# Fitting a minibinder to a tetratricopeptide repeat protein

A helical tyrosine stands out in this site, where the binder both packs against it and hydrogen-bonds to it. It belongs to the target, a tetratricopeptide repeat family protein from Orientia tsutsugamushi, shown here as what may be a single domain.

Target: MNELGHHQKAIKNYDIAIKYQPDCALAYHAKGNALKKLEKLLEAIENYDQAIRYRPNYADPYNSKGTALCILEQDQEAIENFDLAIKYKPDFPDAYNNKGAALCKLKQYQEAIENFDLAIKYQPDFVEAYINKGITLNELGRHQEAMESYNLAIKYDPDNVYAYQLANEFAKKIKKSNLSIITD

Starting binder: MSKREKLKDAFFKLVRKHENFVLRLDDEGLLTSEVIELAEEILNFMFDVYFFVDRILKKIEKQ

Co-folded model of the target and the binder:
């Protein structure tokens, strides 16, 4: 069964679980995730909201809703949901990283770095967080720190082509700058 | 109650127990992203087993 058919079958199963146990927060969250994979973002959010309704201190649906809101470019509302995820699970690396990414889209770069650092604190091998931190440091002109962050991403995932590309682009900038100084 | 009705009743009690276990892990700070993903996959697999057994019982009842 292909990836799309797997998600469609899973939704049918979760609907049956919900029919017989209308308060099954696990099934609502699982259905929301399958709907998000099918790019049905508004329906996914509705199901995340039902998971939250039946278990308000369940952190994962808040994080999942936040990611769906980010795809819809509703970054401030996404951050509110990532904050609720962090409230109920304070050592939640995904929620810190996702909040940092949303903050970057709002051009709140220093706060984004603080959140990427918290994601890394709770998961020291979080390759995506190192990449996101590096990109954000480059937006602030902190290029040497960005390179250090990309190198840590490469350390934990040596096959990450994207991290190499980001590091190489910075290396070219440094080389150009140094050459300009020398020739002048 | 028929065998299929007994199976259905037992199955949904198992679904409830699975959810309660996952919620217990969450309460204890053990519900990582990997654990929740696995728990959701397990729920889906439980339906596959249920439907397989139910299909067999349905065929027997028609005979």
């Amino acid at each position: 069964m292909n990836e799309l058919g797997h998600h469609q079958k899973a939704i049918k199963n979760y609907d049956i679980a919900i029919k017989y146990q209308p308060d099954c927060a696990l099934a609502y969250h699982a259905k929301g995730n399958a709907l998000k994979k099918l790019e049905k973002l508004l329906e996914a959010i509705e199901n995340y909201d039902q998971a939250i309704r039946y278990r308000p201190n369940y952190a994962d649906p808040y994080n999942s809703k936040g990611t769906a809101l980010c795809i819809l470019e509703q970054d401030q509302e996404a951050i509110e949901n990532f904050d609720l995820a962090i409230k109920y699970k304070p050592d939640f690396p995904d929620a810190y990283n996702n909040k940092g990414a949303a903050l970057c889209k709002l051009k709140q770069y220093q706060e984004a770095i603080e959140n990427f650092d918290l994601a890394i604190k709770y998961q020291p091998d979080f390759v995506e967080a190192y990449i996101n931190k590096g990109i954000t440091l480059n937006e602030l002109g902190r290029h040497q720190e960005a390179m250090e962050s990309y190198n840590l991403a490469i350390k934990y995932d040596p096959d990450n082509v994207y991290a190499y590309q980001l590091a190489n682009e910075f290396a070219k900038k440094i080389k150009k700058s140094n050459l300009s100084i020398i020739t002048d | 109650m028929s065998k299929r009705e007994k199976l259905k009743d037992a199955f949904f009690k198992l679904v409830r127990k699975h959810e309660n276990f996952v919620l217990r892990l969450d309460d204890e700070g053990l519900l990582t992203s990997e654990v929740i993903e696995l728990a959701e996959e397990i729920l889906n697999f439980m339906f596959d087993v249920y439907f397989f057994v139910d299909r067999i019982l349905k065929k027997i009842e028609k005979q």

The 63-residue binder meets the target through two helices and their connecting loop. Every structure and binding outcome here is computed, not measured. Each candidate is built on the incumbent, the best design so far, and compared with it. All changes are to the binder.

## The two binder helices

How is predicted binding affected by K8R+L23F, both in helix 1?

Result: Very positively. Binder L23 rests only on target R55, whereas F23 also reaches A25, L26 and Y58. Binder R8 stays against target Y20 but lacks the lysine's hydrogen bond. The broad ring filling more of the surface is the likelier explanation, though the changes are not tested separately. Both are carried forward.

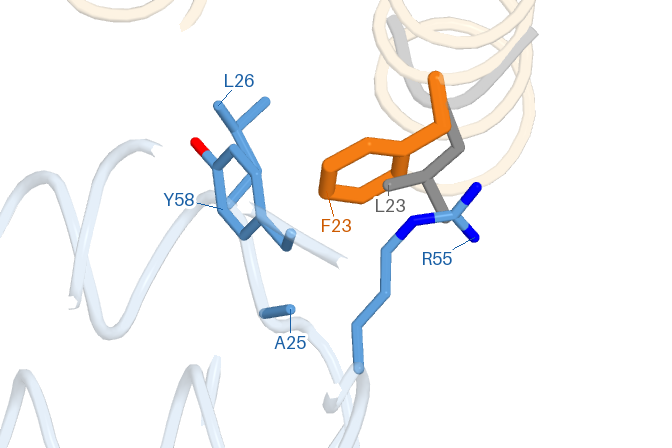
L23F beside target A25, L26, R55 and Y58, with the old side chain gray, the new one orange and target residues blue. Each close-up shows one of several predicted models, with close polar atoms joined by dashes; the text follows the consensus of the predictions, so the two can differ.

Is K13L+F47N, with a change in each helix, predicted to bind more tightly or more loosely than the incumbent?

Result: More loosely. Binder F47 covers target N13, I16 and A17, while N47 keeps only N13, adding a hydrogen bond to its backbone. Binder position 13 gives up a glancing touch on target Q21. A small amide is probably a poor cover for this largely nonpolar patch. The incumbent stays.

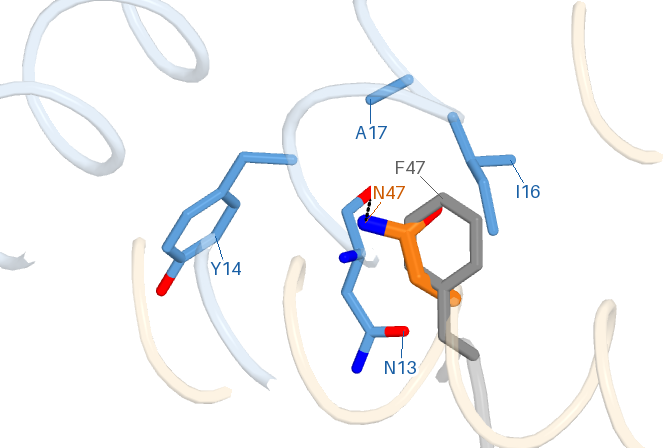
F47N with target N13, Y14, I16 and A17.

Would V15T+E19D, in helix 1, make any difference to predicted binding?

Result: Yes, it becomes much weaker. Binder E19 hydrogen-bonds to the backbone of target A25 and L26. D19, one carbon shorter, loses those bonds and its packing on L26, staying by C24 and bonding to Q21 instead. Binder position 15 grazes target Q21 either way, so the acid's lost reach seems the main cost. Neither change is kept.

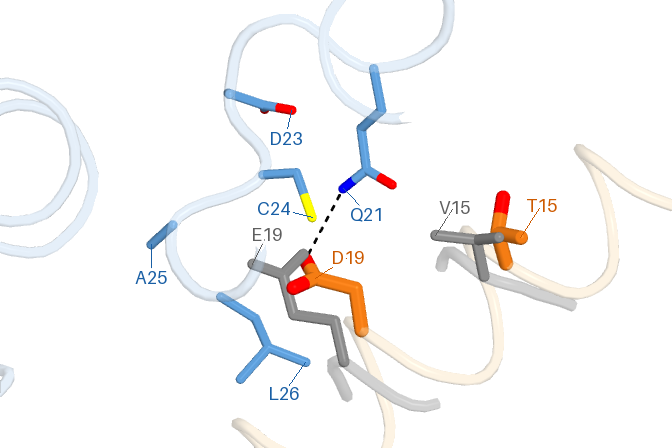
E19D and V15T with target Q21, D23, C24, A25 and L26.

What does K13L+D27E, also in helix 1, do to predicted binding?

Result: Very little. Binder D27 has a salt bridge to target R55, but neither E27 nor L13 holds a lasting contact. That bridge appears dispensable. The tolerance of K13L here also points to F47N as the cause of the earlier decline. The incumbent is unchanged.

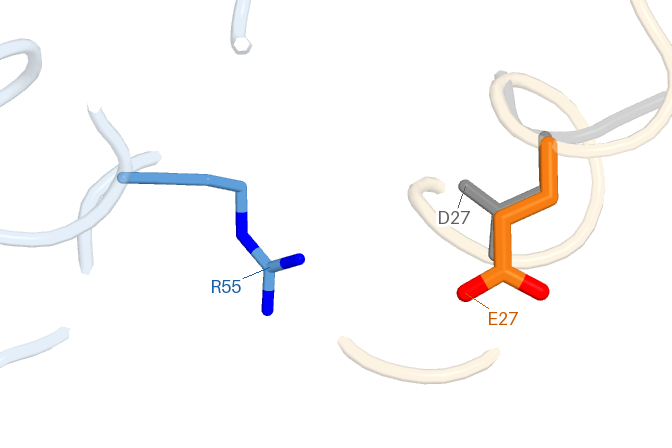
D27E with target R55.

## The connecting loop and helix 2

Does L31I+D48E, in the loop and helix 2, tighten or loosen predicted binding?

Result: Neither; it is about the same. Like D48, binder E48 forms a salt bridge with target K9, and it adds packing there and a hydrogen bond to N13. Binder I31 loses the backbone hydrogen bond that L31 makes to target K89. The effects may cancel, or both may be small. The candidate is set aside.

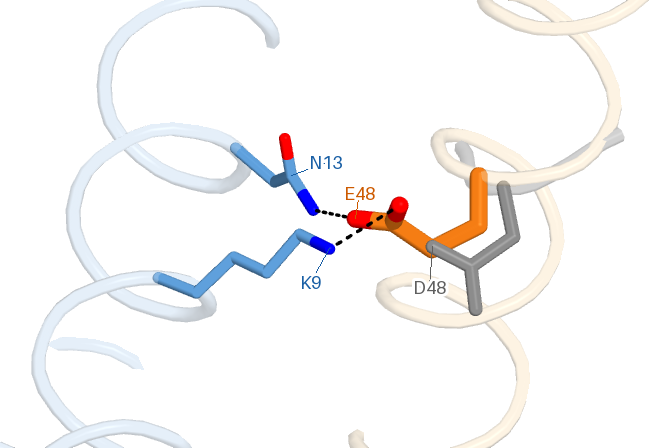
D48E with target K9 and N13.

Would F12W+L31E, in helix 1 and the loop, be expected to bind any differently?

Result: Yes, far more weakly. Binder W12 keeps the phenylalanine's contacts with target I16, Y20 and Q21 and adds A17. Binder E31 exchanges the backbone bond to target K89 for a salt bridge, but comes close to the like-charged D60. Repulsion or an awkward fit of the larger ring could be responsible, though the contacts do not settle it. Both changes are dropped.

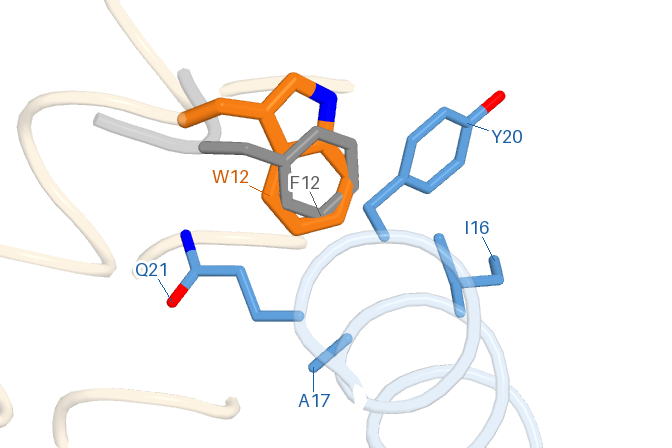
F12W with target I16, A17, Y20 and Q21.

How does predicted binding respond to I36Q+F47L in helix 2?

Result: It improves. Binder I36 only skims the target, while Q36 settles against H29, Y58 and D60 and hydrogen-bonds to Y58. Binder L47 keeps target N13 and A17 and trades I16 for Y14. Glutamine plausibly suits its polar surroundings, and leucine preserves the nonpolar cover that asparagine lacks. The pair shares the credit and enters the incumbent.

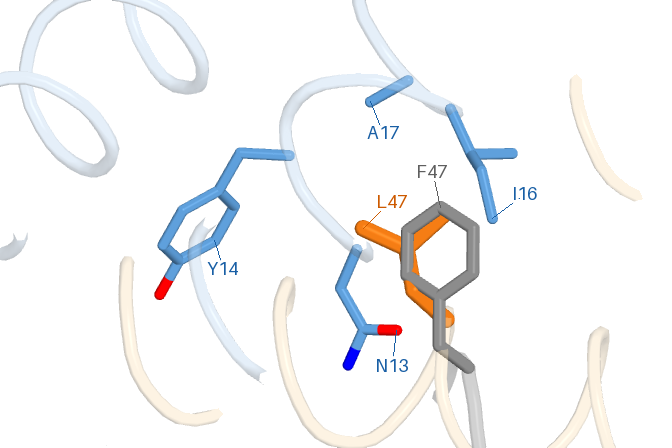
F47L with target N13, Y14, I16 and A17.

## Helix 1 along the target's loops

With R8L+E19L, is the modelled binding tighter or looser than the incumbent's?

Result: Much looser. Binder L8 no longer holds the arginine's contact with target Y20. Binder L19 still lies against target C24 and L26, but its side chain cannot hydrogen-bond to the backbone of A25 and L26. As with D19, losing those bonds is a likely cause, although position 8 may contribute. The incumbent stands.

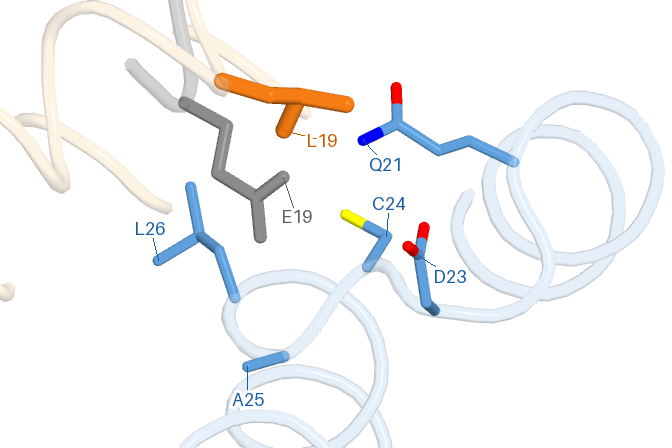
E19L with target Q21, D23, C24, A25 and L26.

Would H18Y+D27H shift predicted binding?

Result: No, essentially not. Binder Y18 leans on target L26, which the histidine only brushes, and binder H27 gives up the salt bridge to target R55. This again suggests that the bridge matters little, and the added packing brings no evident benefit. Neither change is adopted.

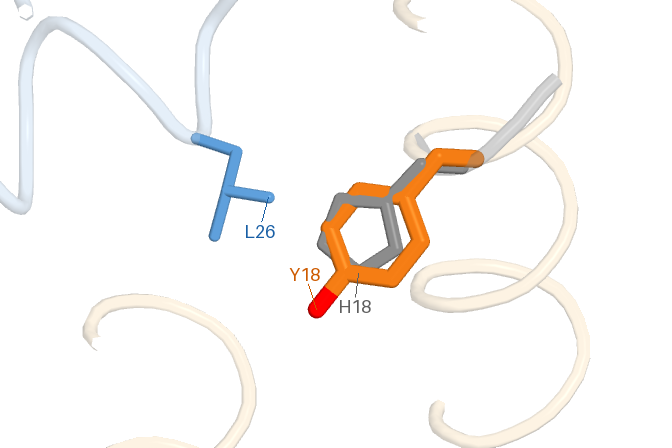
H18Y with target L26.

How is predicted binding affected by D26Q+F51D, one change in each helix?

Result: Positively. Binder D26 pairs with target R55, whereas the longer, neutral Q26 hydrogen-bonds to the backbone of N57 and A59. Binder position 51 moves from target K12 to I16, and binder L47 now reaches I16 too. Binder D27 also loses its bridge to target R55. Backbone bonds may be worth more here than charge pairs, but D51's share is unresolved. This candidate becomes the incumbent.

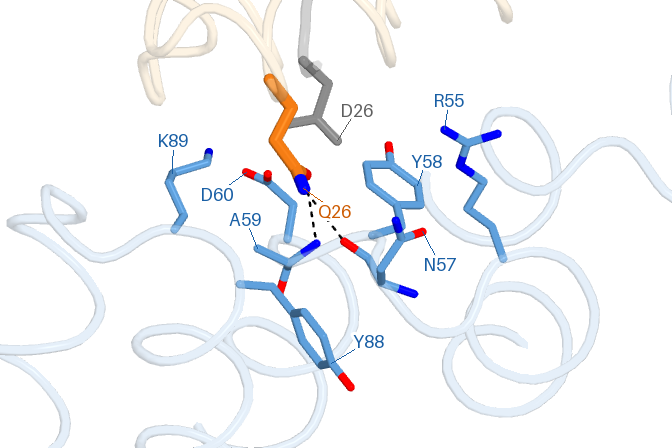
D26Q with target R55, N57, Y58, A59, D60, Y88 and K89.

Is R16T+E19L, in helix 1, expected to hold the target more tightly or more loosely?

Result: Far more loosely. Binder T16 hydrogen-bonds to target Q21 but loses the arginine's salt bridge with D23. Binder L19 retains packing on target C24 and L26 without the glutamate's bonds to Q21 and the backbone of A25 and L26. Every candidate replacing E19 falls sharply, whatever the accompanying change, which strongly implicates the glutamate. Both changes are discarded.

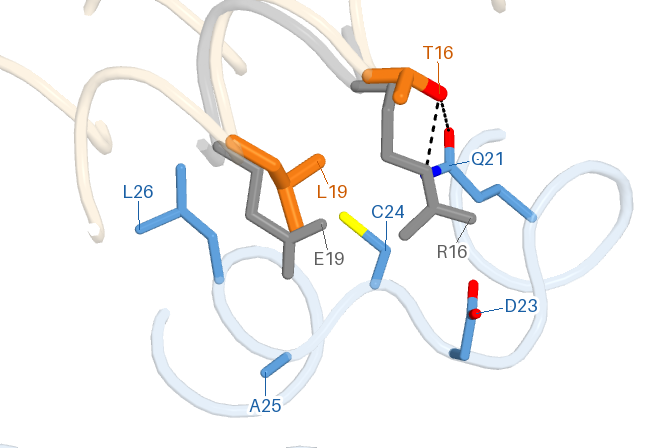
E19L and R16T with target Q21, D23, C24, A25 and L26.

## Around the target's Y14, L26 and Y58

Would E40R+L43A, in helix 2, alter predicted binding?

Result: Yes, it weakens greatly. Binder E40 hydrogen-bonds to target H29 and N33 and rests on A30, but R40 has only a bond to Y14. Binder L43 sits against target Y14, L26 and A27, all of which the small A43 leaves. A polar network and a nonpolar contact vanish together, so either could account for the drop. The incumbent remains.

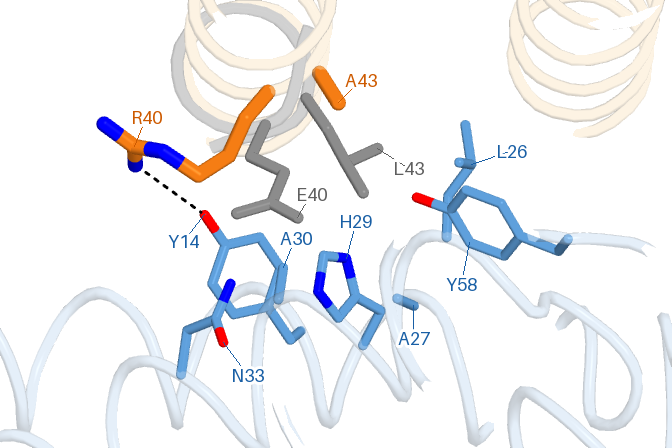
E40R and L43A with target Y14, L26, A27, H29, A30, N33 and Y58.

What happens to predicted binding with F23Y+L31V, in helix 1 and the loop?

Result: It declines. Binder Y23 keeps target R55, leaves Y58 and hydrogen-bonds to the backbone of A25 and L26, while binder E19 loses its bonds to those same residues. The new hydroxyl seems to compete with the glutamate. Binder V31 preserves the backbone bond to target K89, making it the less likely cause. Neither change goes forward.

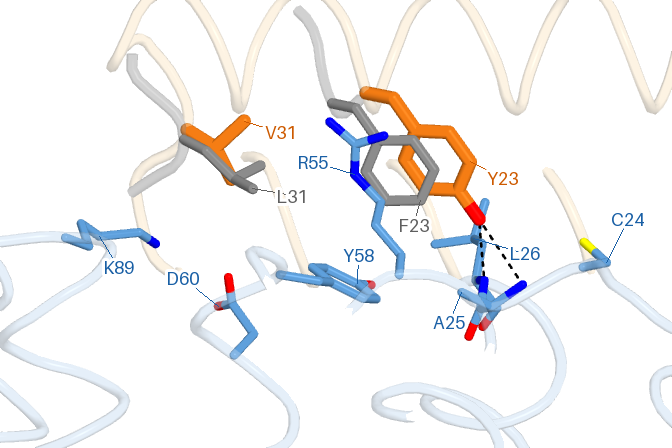
F23Y and L31V with target C24, A25, L26, R55, Y58, D60 and K89.

Does Q36L+D48T, in helix 2, give a tighter or looser predicted grip?

Result: Neither; it is about as tight. Binder L36 keeps target D60 but loses the glutamine's contacts with H29 and Y58. Binder T48 retains a hydrogen bond to target N13, and the salt bridge with K9 passes to binder D51, which may compensate. Q36's hydrogen bond therefore looks less important than its earlier arrival might suggest. The incumbent is retained.

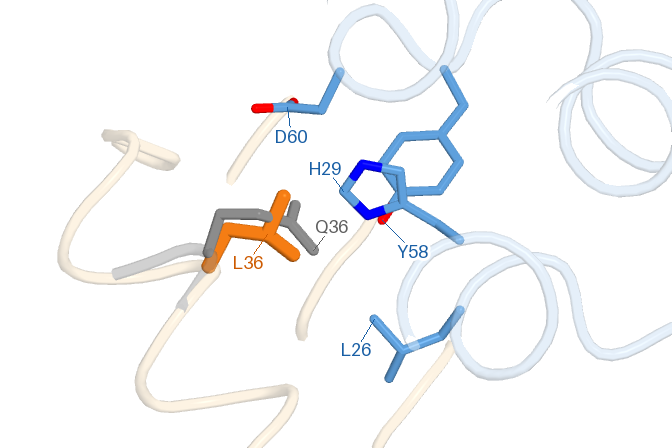
Q36L with target L26, H29, Y58 and D60.

Would H18L+A39I, one change in each helix, leave predicted binding any different?

Result: Not appreciably. Binder H18 and A39 scarcely reach target L26, and both replacements pack against it. As with Y18, more nonpolar contact on this leucine yields no clear gain, perhaps because it is already adequately covered. These changes are left behind.

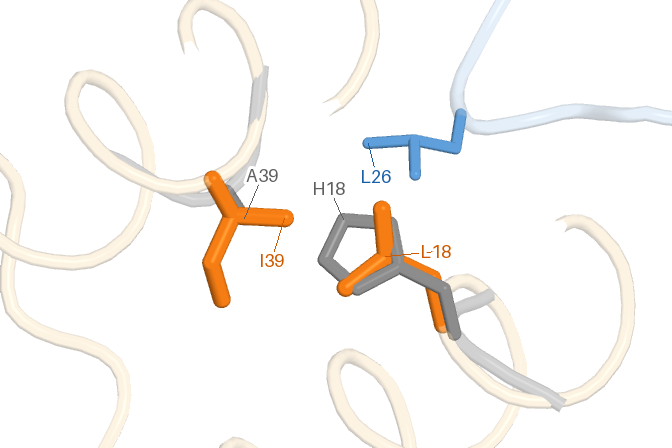
H18L and A39I with target L26.

How is predicted binding affected by R8L+Q26L in helix 1?

Result: Negatively. Binder L8 again loses hold of target Y20. Binder L26 lies against target Y58 but cannot make the glutamine's hydrogen bonds to the backbone of N57 and A59. Either loss could matter, as both positions seem to suit long side chains with polar tips. The incumbent holds.

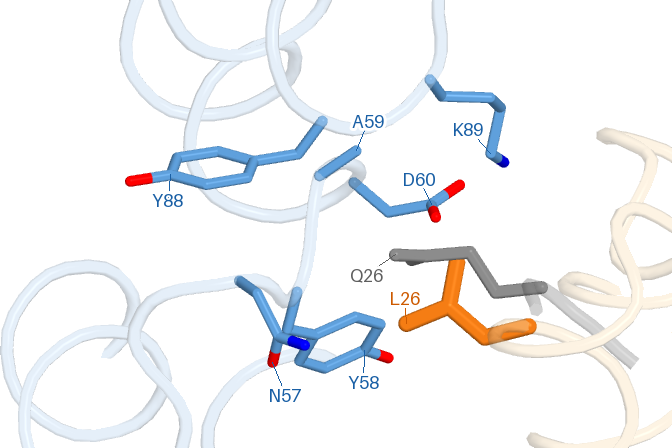
Q26L with target N57, Y58, A59, D60, Y88 and K89.

Is A39E+L43R, in helix 2, predicted to bind more tightly or more loosely?

Result: Much more loosely. Binder R43 keeps target L26 but loses Y14 and A27, and nearby binder E40 loses its backbone bond to Y14. Binder E39, like alanine, only grazes target L26. Charge is probably unwelcome on this nonpolar patch, and both sharp declines involving position 43 fit a need for leucine's snug packing. The candidate is not kept.

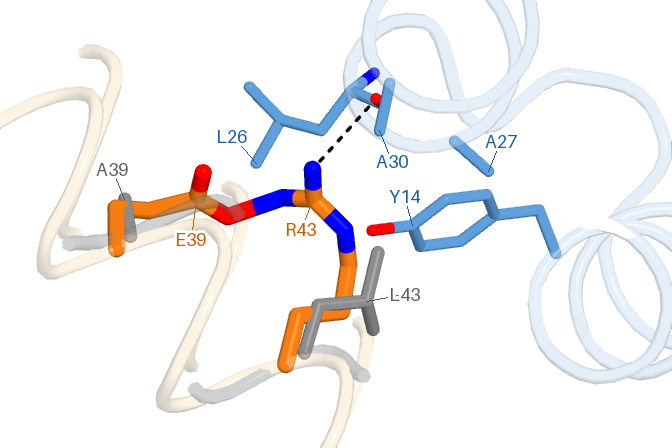
L43R and A39E with target Y14, L26, A27 and A30.

## The interface as a whole

The best design combines K8R+L23F+D26Q+I36Q+F47L+F51D. It is predicted to bind far better than the starting binder, with a confidently modelled interface.

Final binder: MSKREKLRDAFFKLVRKHENFVFRLQDEGLLTSEVQELAEEILNFMLDVYDFVDRILKKIEKQ

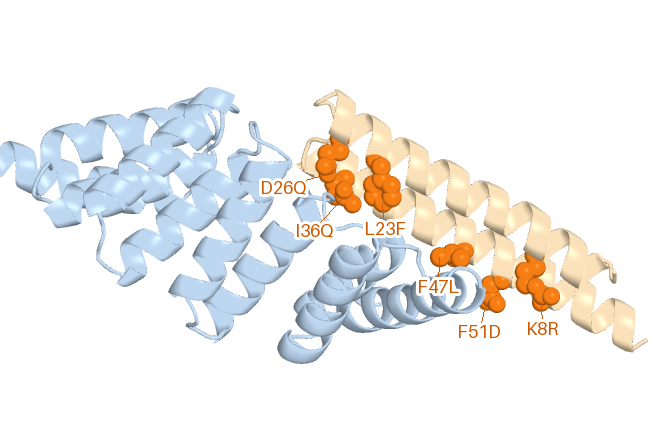
The whole final complex, with the target pale blue, the binder pale orange and side chains that differ from the start as orange spheres.

What does this target want from a binder? Since changes come in pairs, preferences at single positions remain inferences.

In helix 1, the predictions most consistently favor E19, a glutamate long enough to bond to the backbone of target A25 and L26. They also favor a ring without a hydroxyl at binder 23, against target R55 and Y58, and glutamine at binder 26, reaching the backbone of target N57 and A59. Binder R8 and F12 cover target Y20, and binder R16 pairs with target D23.

In helix 2, the predictions favor leucine at binder 43 and a nonpolar side chain at 47, together covering target Y14, I16, A17, L26 and A27. Binder E40 supplies hydrogen bonds to target H29 and N33. Binder positions 18, 27, 36 and 48 appear more forgiving.

The predictions argue against shortening E19 or making it nonpolar, shrinking or charging L43, and placing a small polar residue at 47. The pairings F12W+L31E and E40R+L43A are also disfavored. Extra packing on target L26 and salt bridges to target R55 appear to offer little.